User: What surface of the target, a lipocalin-like domain-containing protein, does this 94-residue minibinder cover?

Target sequence: MSKVVGRWRIKWMETWDQDVVDLVEPGYFQFDEDGLGFFVFGAVEGQIDYRIPEDGGRVEFSWSGNDDGREKSGRGWFQLLSSRSAKGEFFIHCGDESAVEIEHQT

Starting binder: QILARLDPDSMTGVLEHNGYRFEFEPSDKPAGGRKGRTRPAVDVRLYHNGEYIATIPRLAAERFLEVVRDPNAIDEVFSFRLLRRLVAKKAAER

Structure prediction before any mutation:
Amino acid sequence: MSKVVGRWRIKWMETWDQDVVDLVEPGYFQFDEDGLGFFVFGAVEGQIDYRIPEDGGRVEFSWSGNDDGREKSGRGWFQLLSSRSAKGEFFIHCGDESAVEIEHQT
Amino acid sequence: QILARLDPDSMTGVLEHNGYRFEFEPSDKPAGGRKGRTRPAVDVRLYHNGEYIATIPRLAAERFLEVVRDPNAIDEVFSFRLLRRLVAKKAAER
Repeated sequence: MSKVVGRWRIKWMETWDQDVVDLVEPGYFQFDEDGLGFFVFGAVEGQIDYRIPEDGGRVEFSWSGNDDGREKSGRGWFQLLSSRSAKGEFFIHCGDESAVEIEHQT
Repeated sequence: QILARLDPDSMTGVLEHNGYRFEFEPSDKPAGGRKGRTRPAVDVRLYHNGEYIATIPRLAAERFLEVVRDPNAIDEVFSFRLLRRLVAKKAAER
């Protein structure tokens, strides 16, 4: 809930090297208080719709957006490891997937 | 308009379009894929008006081969929006 809200810097992705993740700007995920959010990495960007189970489990989300203007969508999840770090998976519908590690930016 | 010399066997080549030059070479690293499946990749060195702008790494080789078959596909592989953003990023790094 409030612990997930904010901007999270992408520290590592399994499928793309950091220079790819940060090709255009430093890659990040952002979760807003209203269950919405946004992310950017490489030429990919999207709007996030997320849920957190009542038991405080992992953040689960769907997204829609584009890869360099080509319509894309997908899903993912993050498990908080602490108030400042999380790990998860990011999926492009019918496309690539990657493990992801993110770190909260204050 | 498009001047291209591309070799699908070596996965190398040069393409010039609208003041941009794309230099292709095989990547040492594969392109990503579903569930750990990997694909051959090329790296693309981008120049604009003779100035090196960026290297776009790990383009799937299949996208390069599309450009070999039809050089006009370069506009589908790399949009003008992306190229302008990379040029702007380079200028901001001075």

Reply: It covers a largely acidic surface with a small hydrophobic patch formed by target Val20, Leu23 and Val24. The binder's third helix lies against Leu23 and Val24 and reaches target Glu25, Glu45 and Asp68. Binder strands and loops meet target Asp17 and the stretch from Gly95 to Glu97. All structures and outcomes here are computed predictions, with no experiment behind them.

User: If Val77Leu were adopted, would it be worth keeping for binding?

Reply: Not especially; predicted binding barely changes. Val77, in the binder's second helix, only grazes target Asp68 and Arg70, and the slightly longer leucine grazes Asp68 alone. Neither makes a substantial contact, and the starting design remains the current lead.

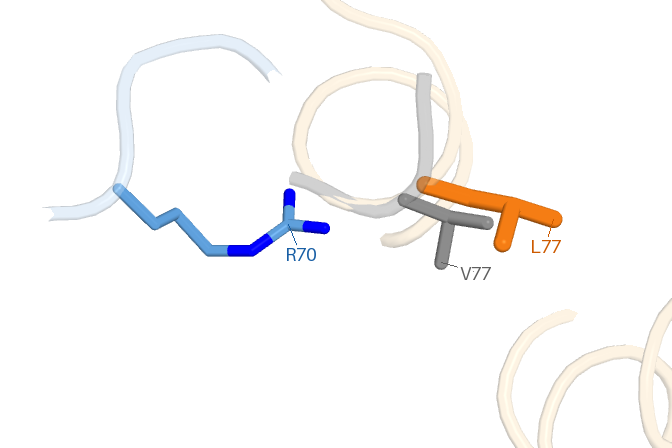
Val77Leu near target Arg70, with the old side chain in gray, the new one in orange and the target in blue. The close-ups each come from a single predicted structure, whose polar contacts are dashed; some don't hold up in repeat predictions, and the text doesn't count them.

User: Up, down, or flat: binding after Glu76Lys?

Reply: Flat, as modelled, so the lead stands. This second-helix position hydrogen-bonds to target Arg70 through its backbone, and lysine keeps that bond. A main-chain contact needs no particular side chain, which may explain why the charge reversal is tolerated.

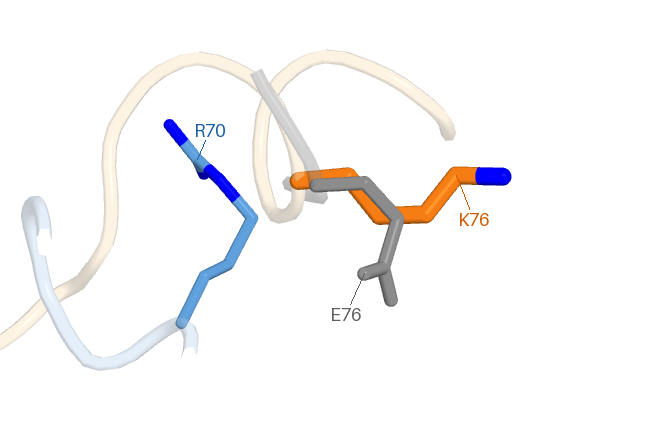
Glu76Lys beside target Arg70.

User: Should Lys35Trp be avoided?

Reply: Not necessarily; it is predicted to be neutral, though it is not adopted. Lys35, in a binder loop, rests against target Glu97 and forms a backbone hydrogen bond to it. Tryptophan only brushes Glu97, and the contacts leave unexplained why that loss costs so little.

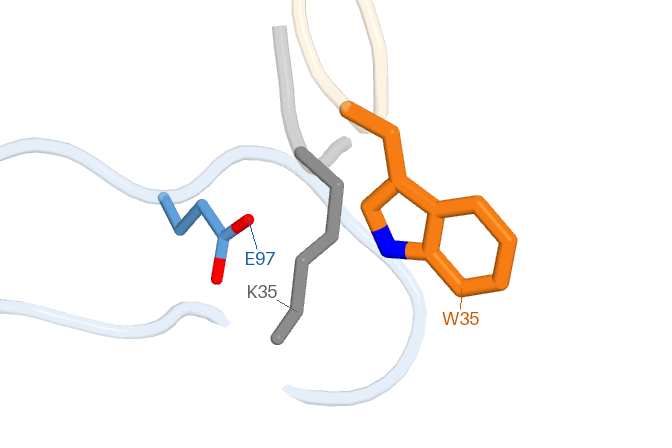
Lys35Trp with target Glu97.

User: Would His48Leu be worth keeping?

Reply: Yes, predicted binding improves, and this mutant becomes the current lead. Neither residue at this position in the binder's sixth strand touches the target steadily, so contacts do not explain the gain. A more hydrophobic side chain might help the binder's own packing, but that is conjecture.

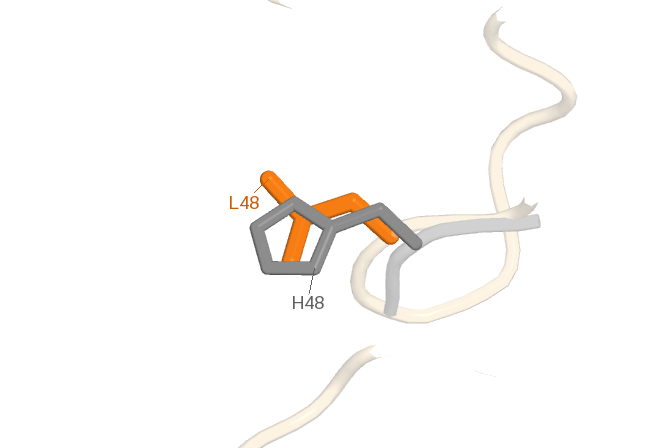
His48Leu, with no target residue close enough to draw.

User: Does binding go up, go down or stay flat after Arg63Glu?

Reply: Down, in the prediction, so arginine stays. Arg63, in the binder's first helix, lies against target Arg70 despite their shared positive charge. Glutamate might seem the better partner, but it makes no lasting target contact. Binder Lys35 gains contact with target Glu14, while binder Arg39 loses its salt bridge to target Asp96. The losses apparently outweigh any relief from repulsion.

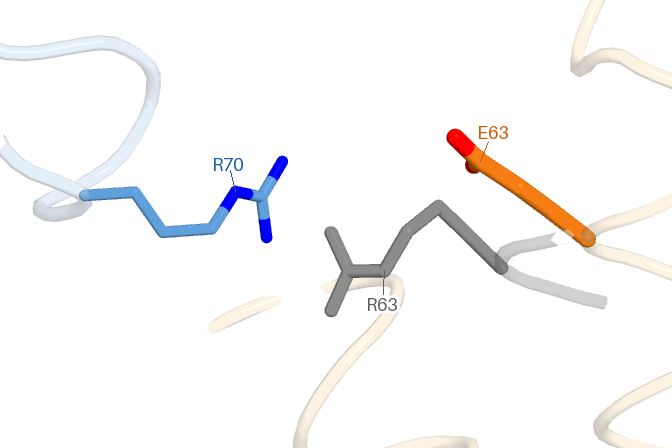
Arg63Glu and target Arg70.

User: Should Val67Ser be avoided?

Reply: Yes, modelled binding drops, and valine is retained. Neither side chain at this first-helix position engages the target steadily. Binder Lys89 picks up contact with target Val24, which does not explain a decline. A small polar serine may weaken hydrophobic packing within the binder.

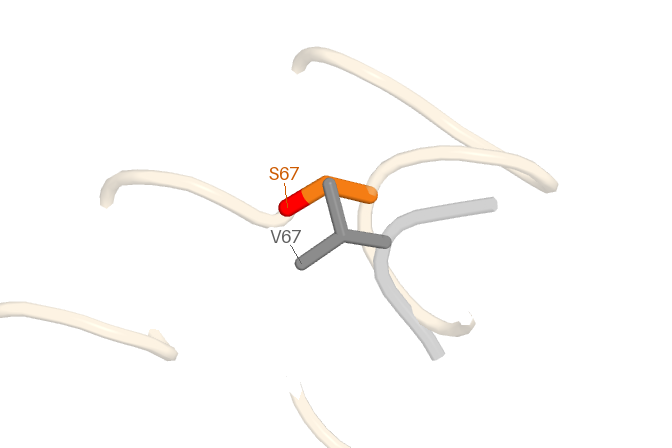
Val67Ser, with no target residue within drawing range.

User: If Phe78Asn were adopted, would it earn its place?

Reply: No, predicted binding declines sharply, and the lead is unchanged. Phe78, in the loop before the binder's third helix, only skims target Asp68, yet the mutant cannot be placed reliably on the target. The aromatic ring may brace this loop, where neighboring Ser79 hydrogen-bonds to target Asp68.

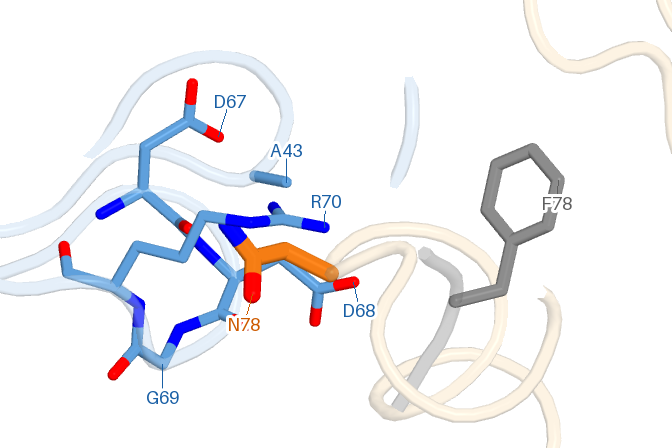
Phe78Asn laid onto the earlier design's pose, with target Ala43, Asp67, Asp68, Gly69 and Arg70.

User: Up, down, or flat after Arg85Tyr?

Reply: Far down, by prediction, so it is set aside. Arg85, in the binder's third helix, both presses against target Val24 and forms a salt bridge with target Glu25. With tyrosine, no dependable bound arrangement emerges. Arginine probably suits this spot because it combines a hydrocarbon stem with a positive tip.

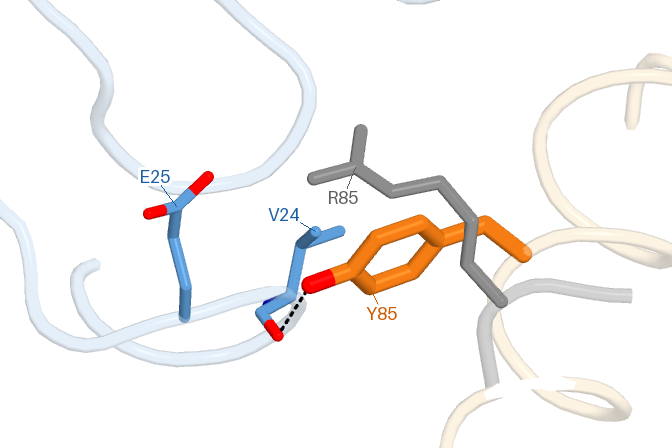
Arg85Tyr with target Val24 and Glu25.

User: Is Leu82Phe a mutation to avoid?

Reply: Yes, computed binding drops steeply, so leucine stays. Leu82, in the binder's third helix, sits against target Asp68, whereas the mutant's placement is too uncertain to assign contacts. Both side chains are hydrophobic, so the likely difficulty is fitting a larger, rigid ring into this space.

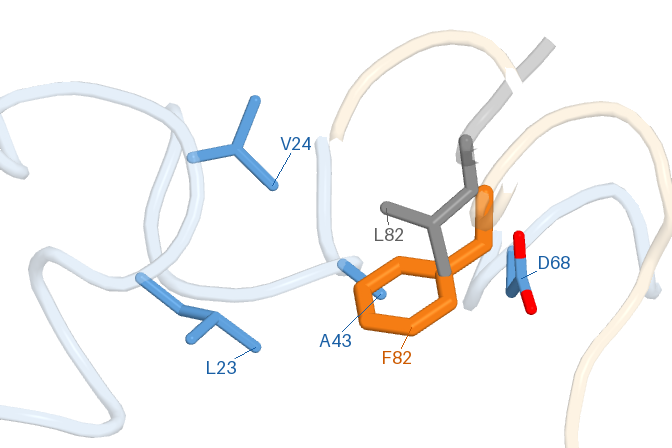
Leu82Phe among target Leu23, Val24, Ala43 and Asp68.

User: Would Gly32Ile be worth adopting?

Reply: No, predicted binding declines, and the lead keeps glycine. Gly32, in the binder's fourth strand, lightly touches target Thr15 and Asp96. Isoleucine settles against Thr15, and binder Arg34 gains a backbone hydrogen bond to Asp96. However, binder Arg39 loses its salt bridge to Asp96, and binder Pro57 loses its packing against target Val20. The added bulk seems to shift the surrounding interface.

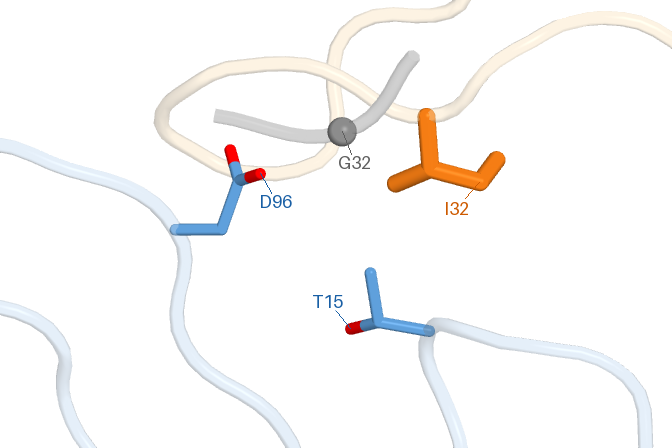
Gly32Ile near target Thr15 and Asp96.

User: Is binding up, down or flat with Gly33Arg?

Reply: Up, as predicted, making His48Leu/Gly33Arg the current lead. Gly33, in the same binder strand, offers just a backbone hydrogen bond to target Asp96. Arginine keeps it and adds a salt bridge to target Glu14, packing against Thr15 and a main-chain hydrogen bond with the backbone of Glu97. Binder Ala31 also gains a backbone hydrogen bond to target Trp16. The long, positive side chain appears to reach an unused acidic partner while seating the strand more closely.

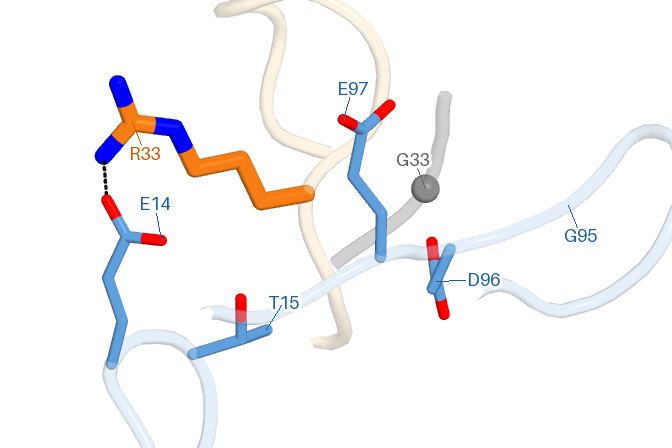
Gly33Arg with target Glu14, Thr15, Gly95, Asp96 and Glu97.

User: Should Ala60Pro be avoided?

Reply: Not necessarily; its computed effect is neutral, and the lead stays as it is. Neither residue in this binder loop holds a steady target contact. Proline restricts the backbone, which the loop apparently accepts without benefit.

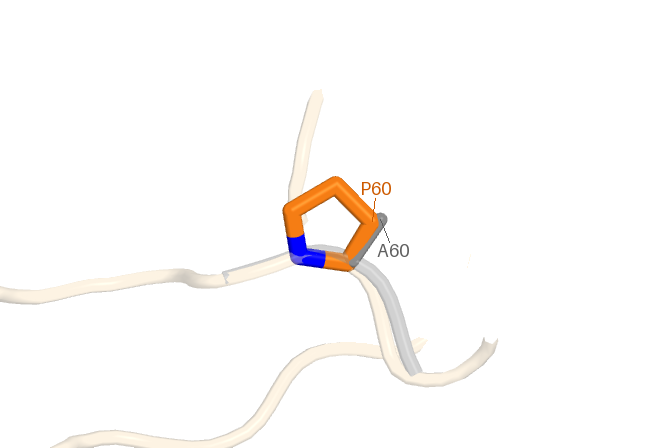
Ala60Pro, with no target residue near enough to show.

User: If Gly32His were adopted, would it be worth keeping?

Reply: No, modelled binding falls a long way, so it is dropped. In the current lead, binder Gly32 brushes target Thr15, Trp16 and Asp96, and with histidine there is no trustworthy model of the complex. Together with the isoleucine result, this suggests that the strand needs glycine's small size or backbone freedom here.

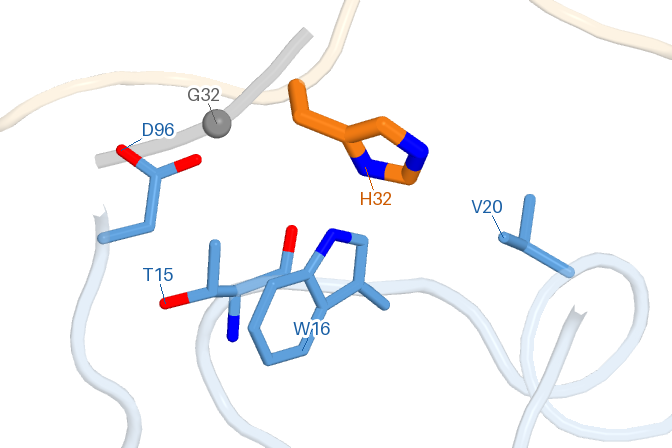
Gly32His among target Thr15, Trp16, Val20 and Asp96.

User: Up, down, or flat for Arg85Tyr, this time on the current lead?

Reply: Far down again in the prediction, so arginine remains. Here tyrosine lies against target Leu23 and Val24 and hydrogen-bonds to the Val24 backbone, but the salt bridge to target Glu25 is gone. Binder Arg81 also loses its salt bridge to target Glu45, and binder Lys89 its hydrogen bond to the backbone of target Asp22. The ring's new contacts seem a poor exchange for this polar network.

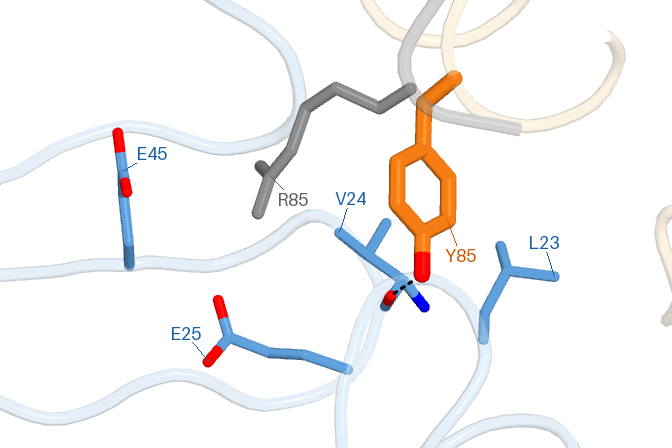
Arg85Tyr with target Leu23, Val24, Glu25 and Glu45.

User: Should Arg85Leu be avoided?

Reply: Yes, predicted binding drops, and the lead holds. Leucine only grazes target Val24, giving up arginine's close contact there and its salt bridge to Glu25. The bridge from binder Arg81 to target Glu45 disappears too. Both uncharged replacements thus point to a need for reach and positive charge.

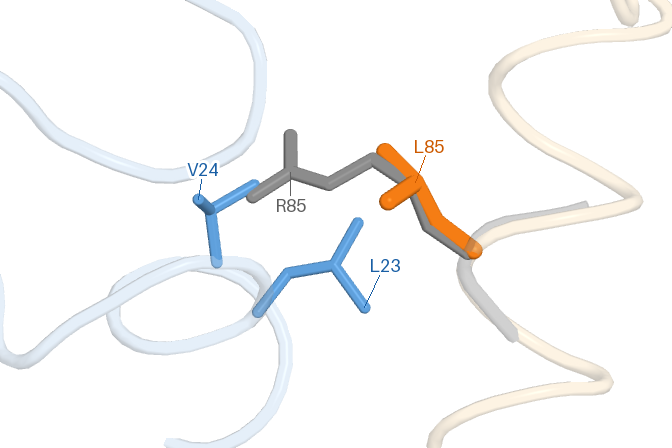
Arg85Leu near target Leu23 and Val24, with the old binder laid onto the new pose.

User: Would Arg58Asp be worth carrying forward?

Reply: No, binding is expected to decline. Arg58, in a binder loop, hydrogen-bonds to the backbone of target Thr15, leans on Trp16 and forms a salt bridge with Asp17. Aspartate keeps only a glancing contact with Trp16, and binder Ala31 loses its backbone hydrogen bond to that residue. A negative charge near target Asp17 is plausibly repelled.

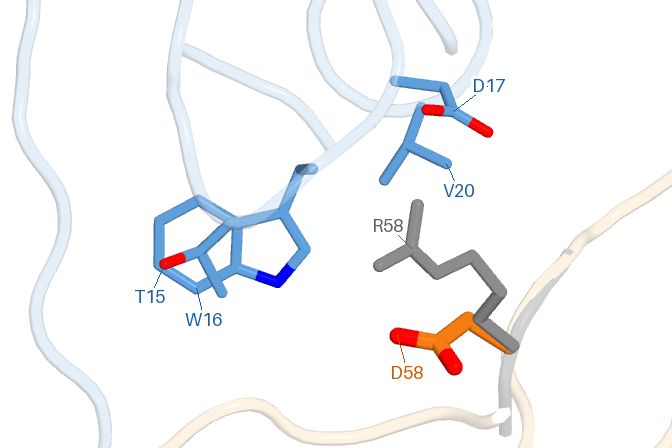
Arg58Asp beside target Thr15, Trp16, Asp17 and Val20.

User: Up, down, or flat: binding after Arg58Ser?

Reply: Up, as modelled, and His48Leu/Gly33Arg/Arg58Ser becomes the current lead. Serine gives up arginine's contacts with target Thr15, Trp16 and Asp17 and merely skims Val20, while binder Pro57 gains packing against target Asp19. The contacts explain this only partly. A small neutral residue may let the loop settle closer, which suggests that aspartate's trouble lies in its charge more than in the loss of arginine.

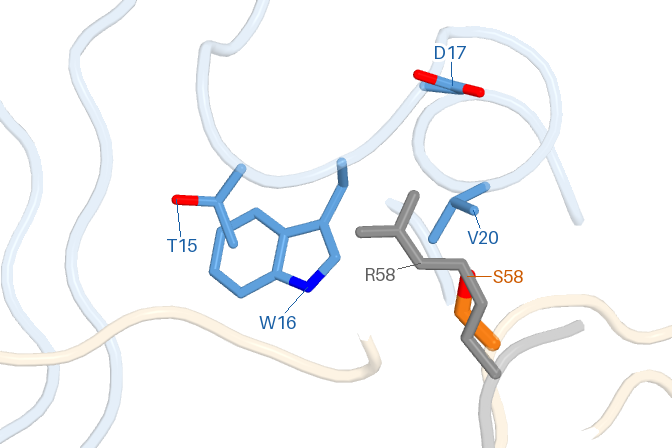
Arg58Ser beside target Thr15, Trp16, Asp17 and Val20.

User: Is Lys89Val one to avoid?

Reply: Yes, predicted binding drops heavily, so lysine stays. Lys89, in the binder's third helix, hydrogen-bonds to the backbones of target Asp22 and Leu23 and lies along Val24. Valine retains only a faint touch on Val24. It is short and has no amino group to offer those backbone carbonyls, which probably accounts for the loss.

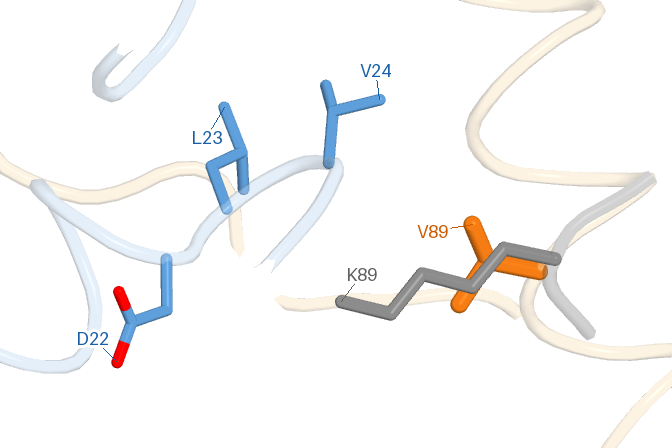
Lys89Val with target Asp22, Leu23 and Val24.

User: If Val67Leu were adopted, would it be worth keeping?

Reply: Not especially; computed binding barely changes, and the lead keeps valine. Leucine at this first-helix position likewise has no steady target contact. Since serine fares worse and leucine is tolerated, the binder seems to need hydrophobic character here more than an exact shape.

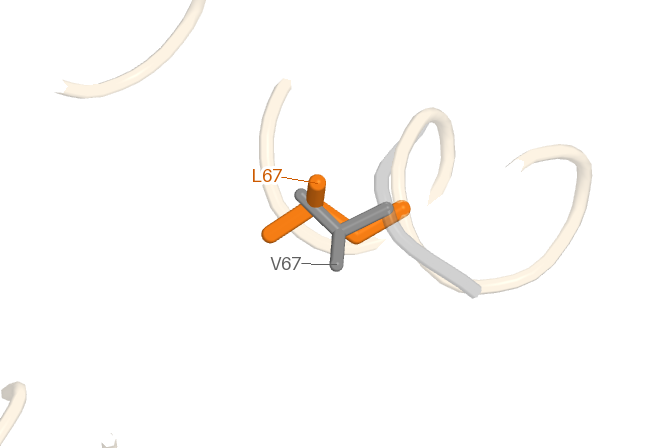
Val67Leu, with no target residue close enough to appear.

User: Which design comes out best overall?

Reply: The His48Leu/Gly33Arg/Arg58Ser mutant, which is predicted to bind far better than the starting design and has a confidently modelled interface.

Final binder: QILARLDPDSMTGVLEHNGYRFEFEPSDKPAGRRKGRTRPAVDVRLYLNGEYIATIPSLAAERFLEVVRDPNAIDEVFSFRLLRRLVAKKAAER

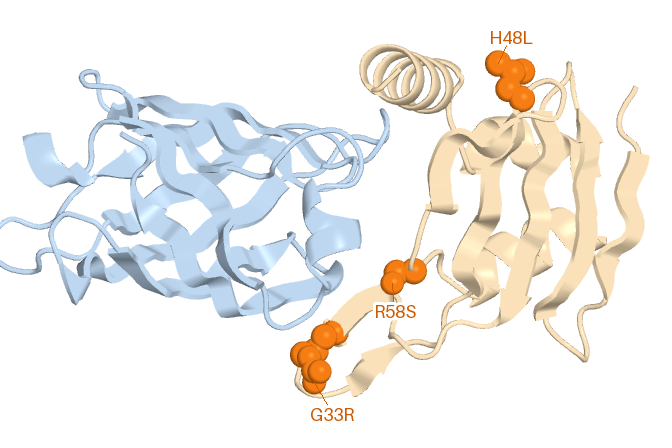
The whole final complex, with the target in pale blue, the binder in pale orange and the side chains that differ from the start as orange spheres.

User: What does this target want from a binder?

Reply: The predictions favor long, positive side chains that pack against the surface while reaching a polar partner. Binder Arg33 pairs with target Glu14, binder Arg85 spans target Val24 and Glu25, and binder Lys89 reaches the backbone of target Asp22 and Leu23. Salt bridges from binder Lys29 and Arg39 to target Asp17 and Asp96, respectively, fit the pattern, though no mutant tests them directly. Also untested are binder Pro57 on target Asp19 and Val20, binder Ser79 on target Asp68, and binder Leu86 on target Leu23.

Elsewhere in the binder, the predictions favor glycine at 32, leucine at 82 and a small neutral serine at 58, where even a salt-bridging arginine does less well. They also favor hydrophobic residues at 48, 67 and 78, possibly to support the fold. They disfavor added bulk at 32 or 82, acidic residues at 58 or 63, small polar residues at 67 or 78, and uncharged replacements for Arg85 or Lys89.